# Minibinder variants against 4'-phosphopantetheinyl transferase

The target is 4'-phosphopantetheinyl transferase from Actinomycetes.

Target sequence: MLADLLPPGVEVTERHGPPVTVPLFADEERAVAQAVPARRAEYAAVRGCAREALSRLGVTTLAVPSAPNRAPVWPQGVVGSMTHCAGYRAAAVARAGSWAGLGIDAEPRAPLPPEVADLVLDESERAPLAELDPALCADRVLFSAKESAYKVWSPITGVWLGFEDVRVHLEDDTFVVRLLKPGLGVDELRGRWAVGDDLLVTALALPR

Starting binder sequence: MTEEEIKEKAKEFSSSEFFEKLRMVLNGDAGKFSKDAAQIFLYLLQEEYDSGAITEDEFNEAKEAMEKHLATF

In silico complex, binder last:
């Protein structure tokens, strides 16, 4: 799913099913030292995806530790993003010389709970969503697009980006995120989305 | 909401939804939560802490902010 949404030069590994046990590097281990086995397994499984994608990119440093804010620490010269939801995990990586940032997000194919929709959606976003097939769960796609945008924004700017700081417009299999804060040197991010049987995904790649 | 209603509603949230809300709360936006959203957040916050997904400092900071917000209802 995600591999089809990202441009050439972005390496993607995705895996369905239960997490597979993967050994962690010593500097990765710290993030899950206190985690229950299920949490540790998912952390390790998504790091396994990142490792495979880094290998295809031709990178020899394969560890992806976590910063204190839980952001992944990519090898020098690499930008990337990771995501997981129940039964799914993925990693996308690319050379920093070509890409300023990547954002990927996977969500269960379900509508947003009303309490979440109230936090996430601006009124200007609600009316267009109401015109779409409810089976798409396009409100969740819009949330996922905002999450993917944050994953591009945060590593570059170091500045908070709240739901009210962006507006998302969905169109066919694409989306545009309008940025209401400066910091990236662009006013918009353009991405793609897809809805499968049990999950939906969004992807963003910001060129350098 | 009752404890059982909170638990049932909490099943509807993804991991990324929780971490996005955690980022909101840690950035001073606890006041934007409805009473129901705040109750669900506190339930999920405890579960994520117990599972080892968040630090003790994050847990304490977010819990304090959200409990203070809940007290306004």
């Amino acid at each position: 799913m995600l591999a089809d949404l990202l441009p050439p030069g972005v390496e993607v590994t995705e895996r369905h099913g239960p997490p597979v046990t993967v050994p962690l590097f010593a500097d990765e281990e710290r993030a899950v030292a206190q985690a229950v086995p299920a949490r540790r397994a998912e952390y390790a499984a998504v790091r396994g995806c990142a490792r495979e994608a880094l290998s295809r990119l031709g990178v020899t440093t394969l560890a992806v530790p976590s910063a204190p804010n839980r952001a992944p620490v990519w090898p020098q010269g690499v930008v990337g993003s990771m995501t997981h939801c129940a039964g799914y995990r993925a990693a996308a990586v690319a050379r920093a010389g070509s890409w300023a940032g990547l954002g990927i997000d996977a969500e269960p194919r379900a509508p947003l709970p009303p309490e979440v929709a109230d936090l996430v959606l601006d009124e200007s976003e609600r009316a267009p969503l109401a015109e779409l097939d409810p089976a798409l769960c396009a409100d969740r796609v819009l949330f996922s697009a905002k999450e993917s945008a944050y994953k591009v924004w945060s590593p570059i700017t170091g500045v908070w980006l709240g739901f009210e700081d962006v507006r998302v417009h969905l169109e066919d299999d694409t989306f545009v995120v309008r940025l209401l804060k400066p910091g990236l040197g662009v006013d918009e991010l353009r991405g793609r989305w897809a809805v499968g049987d049990d999950l939906l995904v969004t992807a963003l790649a910001l060129p350098r | 909401m009752t404890e059982e209603e909170i638990k049932e509603k909490a099943k509807e949230f993804s991991s990324s939804e929780f971490f996005e809300k955690l980022r909101m709360v840690l950035n001073g936006d606890a006041g934007k939560f409805s009473k129901d959203a705040a109750q669900i957040f506190l339930y999920l916050l405890q579960e994520e802490y117990d599972s080892g997904a968040i630090t003790e400092d994050e847990f304490n900071e977010a819990k304090e902010a959200m409990e203070k917000h809940l007290a306004t209802f």

All structures and effects on binding described here are computed, not measured.

## Binder helix 3

The first variant changes binder glutamate 48 to phenylalanine. In the starting design, which is the initial baseline, this glutamate has no stable contact with the target. Under this variant, interaction is predicted to be strongly disfavored. No reliable bound structure emerges, so the contacts cannot explain the loss. Glu48 stays.

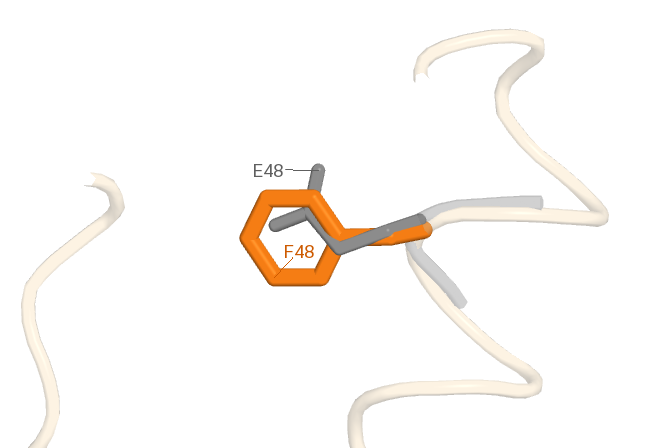
Glutamate 48 to phenylalanine, with the old side chain gray and the new one orange; target residues, blue in other close-ups, are too distant to be drawn. Only one of the repeated predictions is pictured each time, with dashes for its possible hydrogen bonds; some don't hold up in repeat predictions, and the text doesn't count them.

Binder alanine 37 rests against target Glu115. Applied to the baseline, alanine 37 to tyrosine is predicted to be roughly neutral for binding. The ring reaches target Glu115, Val116 and Leu119, but binder Met24 loses target Phe163 and binder Phe33 loses target Leu119. Gains and losses probably cancel, and Ala37 stays.

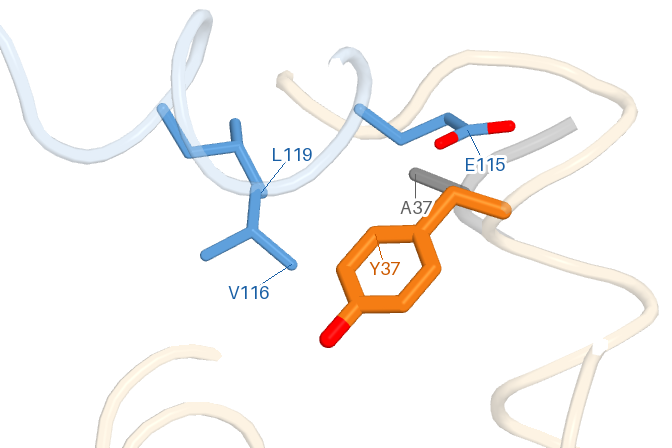
Alanine 37 to tyrosine, with target Glu115, Val116 and Leu119.

## Binder helix 2 and the region around target Arg39

Serine 15 to aspartate alters a helix 2 residue that only grazes target His84. Its predicted effect is to strengthen binding. Asp15 forms a salt bridge with target Arg39, as binder Glu48 now does too, while binder Ala37 leaves target Glu115. Pairing the arginine with acidic groups likely explains the gain. This variant becomes the baseline.

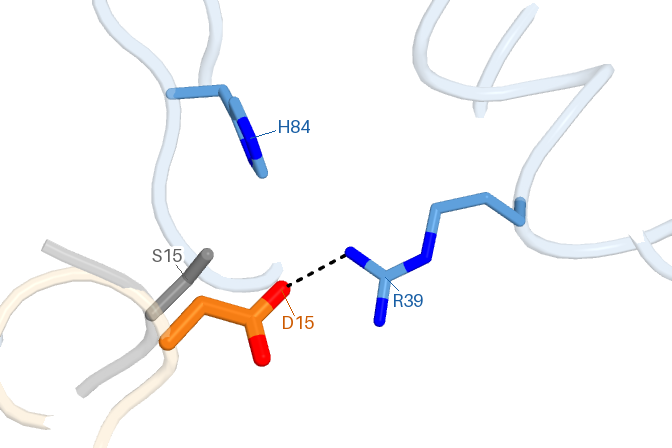
Serine 15 to aspartate, with target Arg39 and His84.

Arginine 23 to methionine replaces a helix 2 residue that forms a salt bridge with target Glu147 and lies against target Tyr150 and Trp160. The predicted change in binding is a large decrease, and the binder can no longer be placed with confidence. Methionine cannot pair with the glutamate, which may be the main cost. Arg23 is retained.

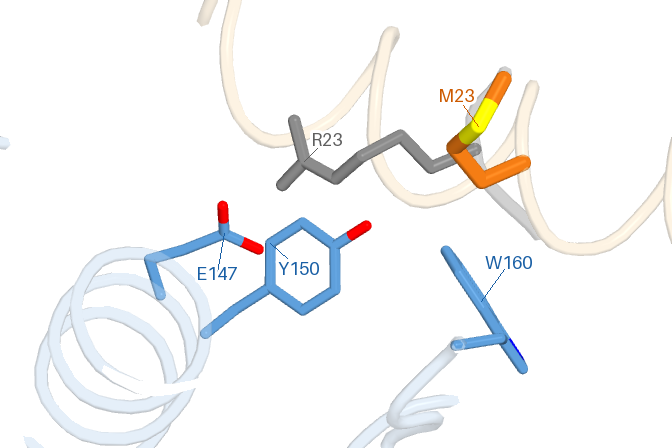
Arginine 23 to methionine, with target Glu147, Tyr150 and Trp160.

Binder alanine 53, in the loop after helix 3, touches target Arg39. With alanine 53 to aspartate, interaction is expected to be disfavored. The bound arrangement is uncertain. An acid might seem a natural partner for the arginine, but this spot may prefer something small and uncharged. The baseline keeps Ala53.

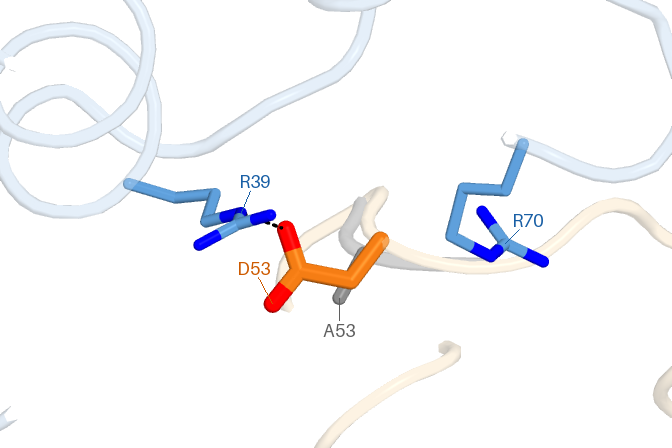
Alanine 53 to aspartate, with target Arg39 and Arg70.

Binder serine 16, in helix 2, hydrogen-bonds to target Glu107. Applied to the baseline, serine 16 to glutamate strongly disfavors predicted binding. No dependable complex results. The mutation probably trades a hydrogen bond donor for a negative charge that the target glutamate repels, and it is dropped.

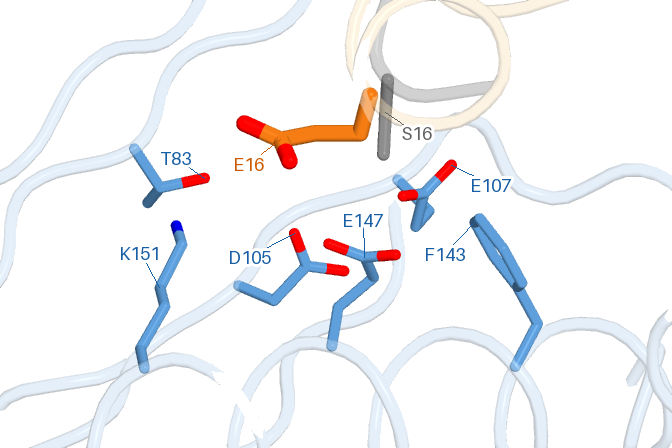
Serine 16 to glutamate, with target residues including Asp105, Glu107, Phe143 and Glu147.

## The binder's connecting loops

Serine 14 to threonine falls in the loop before helix 2, where the baseline's serine only brushes target Glu107 and Arg140. The modelled effect is stronger binding. Thr14 sits against target Pro108 and binder Met24 reaches target Leu119, although binder Lys9 loses its salt bridge to target Glu115. The added methyl group plausibly improves the loop's fit. Thr14 joins the baseline.

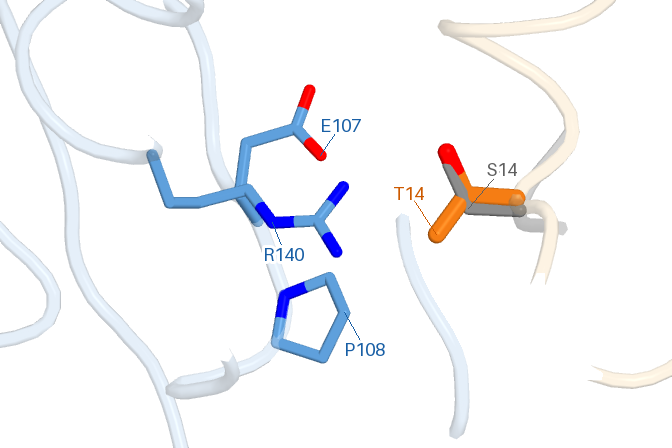
Serine 14 to threonine, with target Glu107, Pro108 and Arg140.

Alanine 53 to lysine revisits the binder loop residue that touches target Arg39. The computed change in binding is a decrease. Lys53 still contacts that arginine, but binder Asp15 and Glu48 lose their salt bridges to it, while binder Glu17 shifts from target Glu107 toward Pro113. A long, positive side chain may disturb the pairing around the arginine, so Ala53 stays.

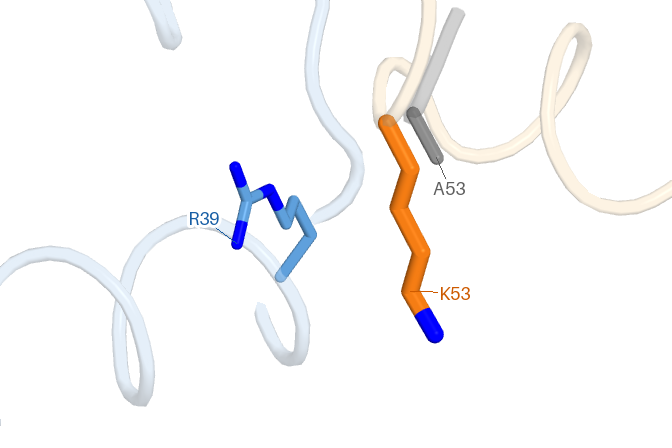
Alanine 53 to lysine, with target Arg39.

## Along binder helix 2

Binder glutamate 17 forms a salt bridge with target Arg140 and contacts target Val116 and Phe143, but lies near the like charge of target Glu107. Under the glutamate 17 to aspartate variant, interaction is predicted to be favored. Asp17 keeps the arginine and valine, gives up the phenylalanine and no longer crowds the target glutamate, so the shorter acid probably eases repulsion.

Elsewhere, binder Lys9, Lys21 and Asp29 gain contacts with target Glu115, Val116 and Trp160 respectively, while binder Met24 loses target Leu119. Asp17 is carried forward.

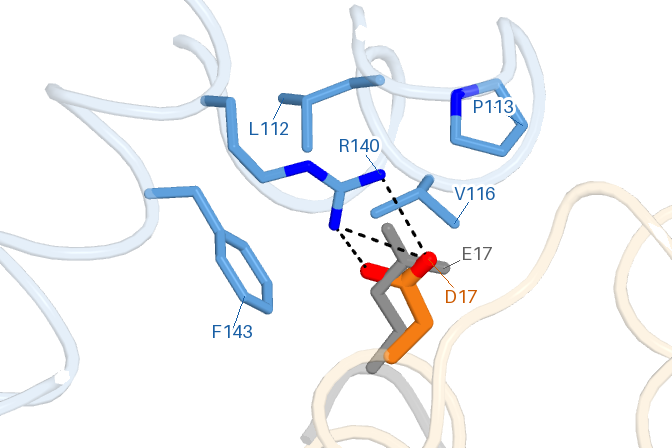
Glutamate 17 to aspartate, with target residues including Val116, Arg140 and Phe143.

Binder serine 16 now touches target Phe143 as well as hydrogen-bonding to target Glu107. Applied to this baseline, serine 16 to aspartate is predicted to disfavor binding strongly. As with glutamate, the binder has no reliable placement, suggesting that an acid of either length is a poor match for this acidic patch. Ser16 remains.

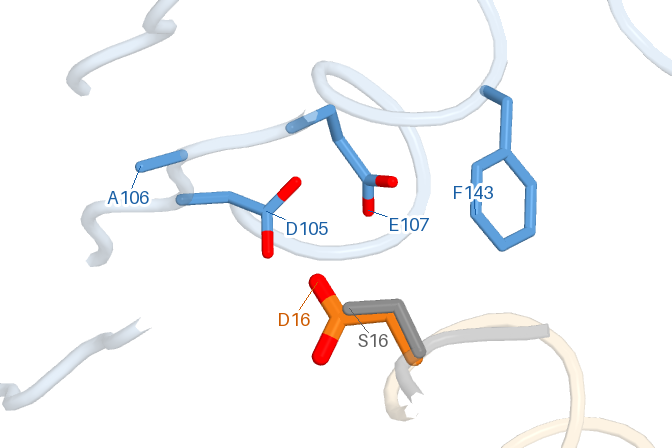
Serine 16 to aspartate, with target Asp105, Ala106, Glu107 and Phe143.

Lysine 21 to methionine changes a binder residue lying against target Val116 and Leu119. Its computed effect is to strengthen binding greatly. Met21 keeps only the leucine contact, which binder Met24 also regains, and binder Thr14 adds a hydrogen bond to target Arg140. An uncharged side chain likely suits this hydrophobic surface because it avoids the cost of partly burying a charge. This is the new baseline.

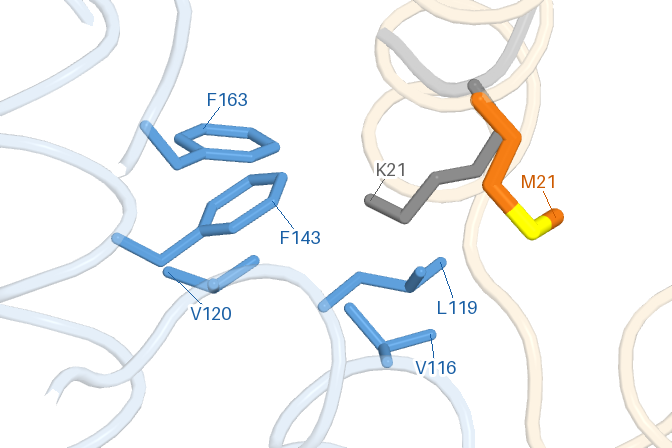
Lysine 21 to methionine, with target Val116, Leu119, Val120, Phe143 and Phe163.

## Around target Trp160, Pro113, Val36 and Arg70

Aspartate 29 to glutamate lengthens a binder loop residue that hydrogen-bonds to target Trp160 and sits near target Glu164. Essentially no change in binding is predicted. Glu29 keeps the hydrogen bond and adds packing against the tryptophan, but the like charges remain close, perhaps limiting any benefit. Asp29 stays.

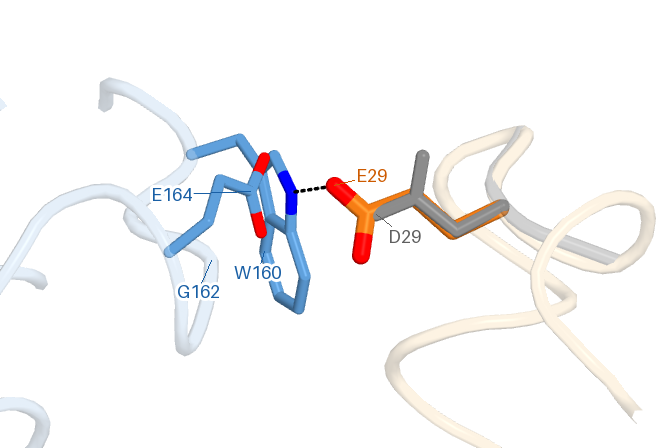
Aspartate 29 to glutamate, with target Trp160, Gly162 and Glu164.

Binder glutamate 12, in helix 1, makes only glancing contact with target Pro113. With glutamate 12 to tyrosine, interaction is expected to be largely unaffected. The ring merely skims target Pro113 and Arg140, probably burying too little surface to matter. The baseline is unchanged.

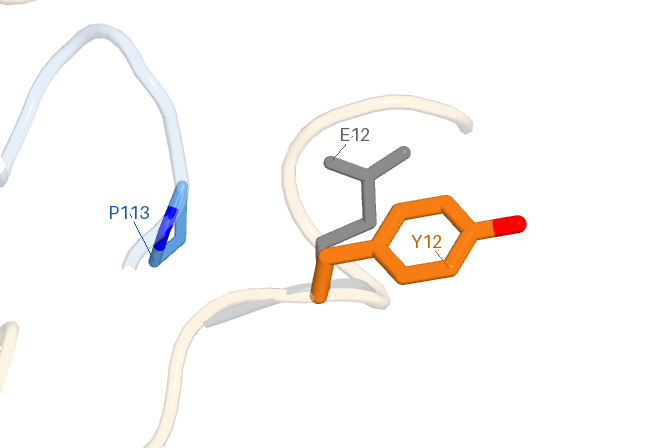
Glutamate 12 to tyrosine, with target Pro113.

Binder serine 51, in helix 3, rests on target Val36, shares a backbone-to-backbone hydrogen bond with it, and also hydrogen-bonds to target Arg39. Applied to the baseline, serine 51 to glutamate is about neutral for predicted binding. Glu51 preserves the valine contacts and meets the arginine through packing and a salt bridge. Binder Thr14 loses its hydrogen bond to target Arg140, which may offset this. Ser51 is kept.

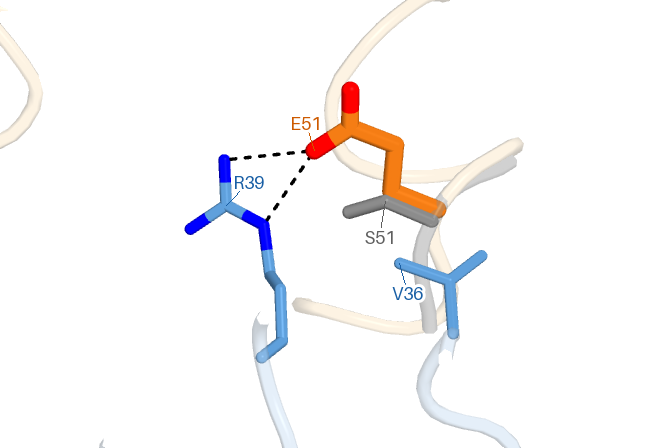
Serine 51 to glutamate, with target Val36 and Arg39.

Asparagine 27 to histidine alters a helix 2 residue that leans on target Trp160. The mutation leaves modelled binding about as it is. His27 adds a hydrogen bond to the tryptophan and binder Glu20 gains contact with target Glu147, but binder Met24 and Asp29 lose their contacts with the tryptophan. This looks like an even trade, and Asn27 stays.

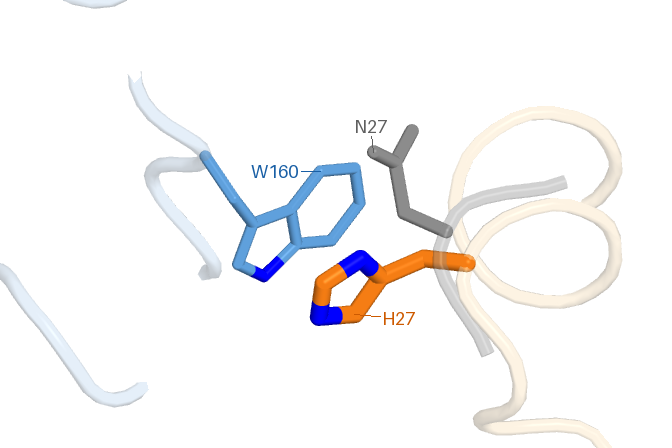
Asparagine 27 to histidine, with target Trp160.

Phenylalanine 19 to arginine replaces a helix 2 residue that hardly reaches target Arg70. The predicted change in binding is negligible. Arg19 finds no lasting partner on the target, suggesting that neither side chain contributes much. The mutation is not adopted.

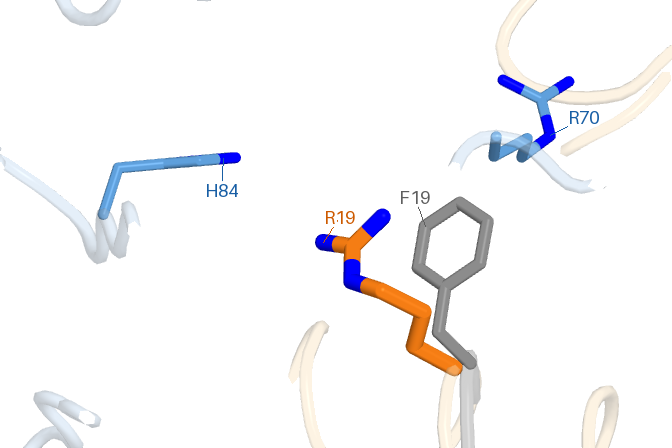
Phenylalanine 19 to arginine, with target Arg70 and His84.

## The whole interface

The best design combines serine 14 to threonine, serine 15 to aspartate, glutamate 17 to aspartate and lysine 21 to methionine. It is predicted to bind far better than the starting design, and its interface is modelled with confidence.

Final binder sequence: MTEEEIKEKAKEFTDSDFFEMLRMVLNGDAGKFSKDAAQIFLYLLQEEYDSGAITEDEFNEAKEAMEKHLATF

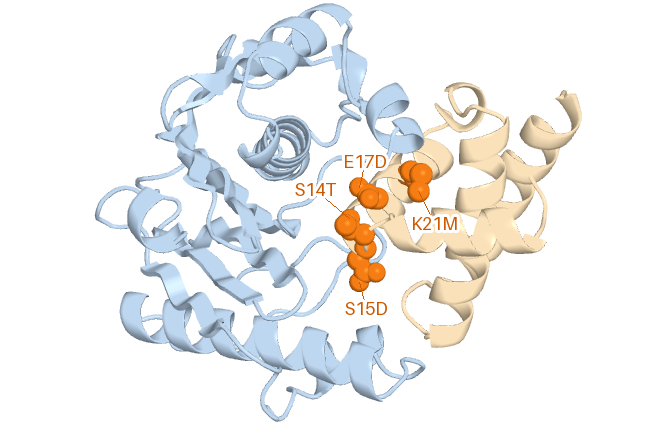
The final complex, with the target pale blue, the binder pale orange and the side chains that differ from the start as orange spheres.

The predictions favor an interface built on binder helix 2. Its polar contacts call for a small hydrogen bond donor at position 16 for target Glu107, a short acid at 17 for target Arg140, and arginine at 23 for target Glu147, Tyr150 and Trp160. Methionines at 21 and 24 cover target Leu119, with Met21 giving the largest predicted gain. Just before the helix, threonine at 14 fits against target Pro108.

Around target Arg39, the predictions favor acids at binder positions 15 and 48 and a small, uncharged residue at 53. They argue against an acid at 16, methionine at 23, phenylalanine at 48, lysine at 21 and either charge at 53. Larger side chains at 27, 29, 37 and 51 add local contacts without a clear predicted benefit, so a new contact is best judged alongside what changes elsewhere in the interface.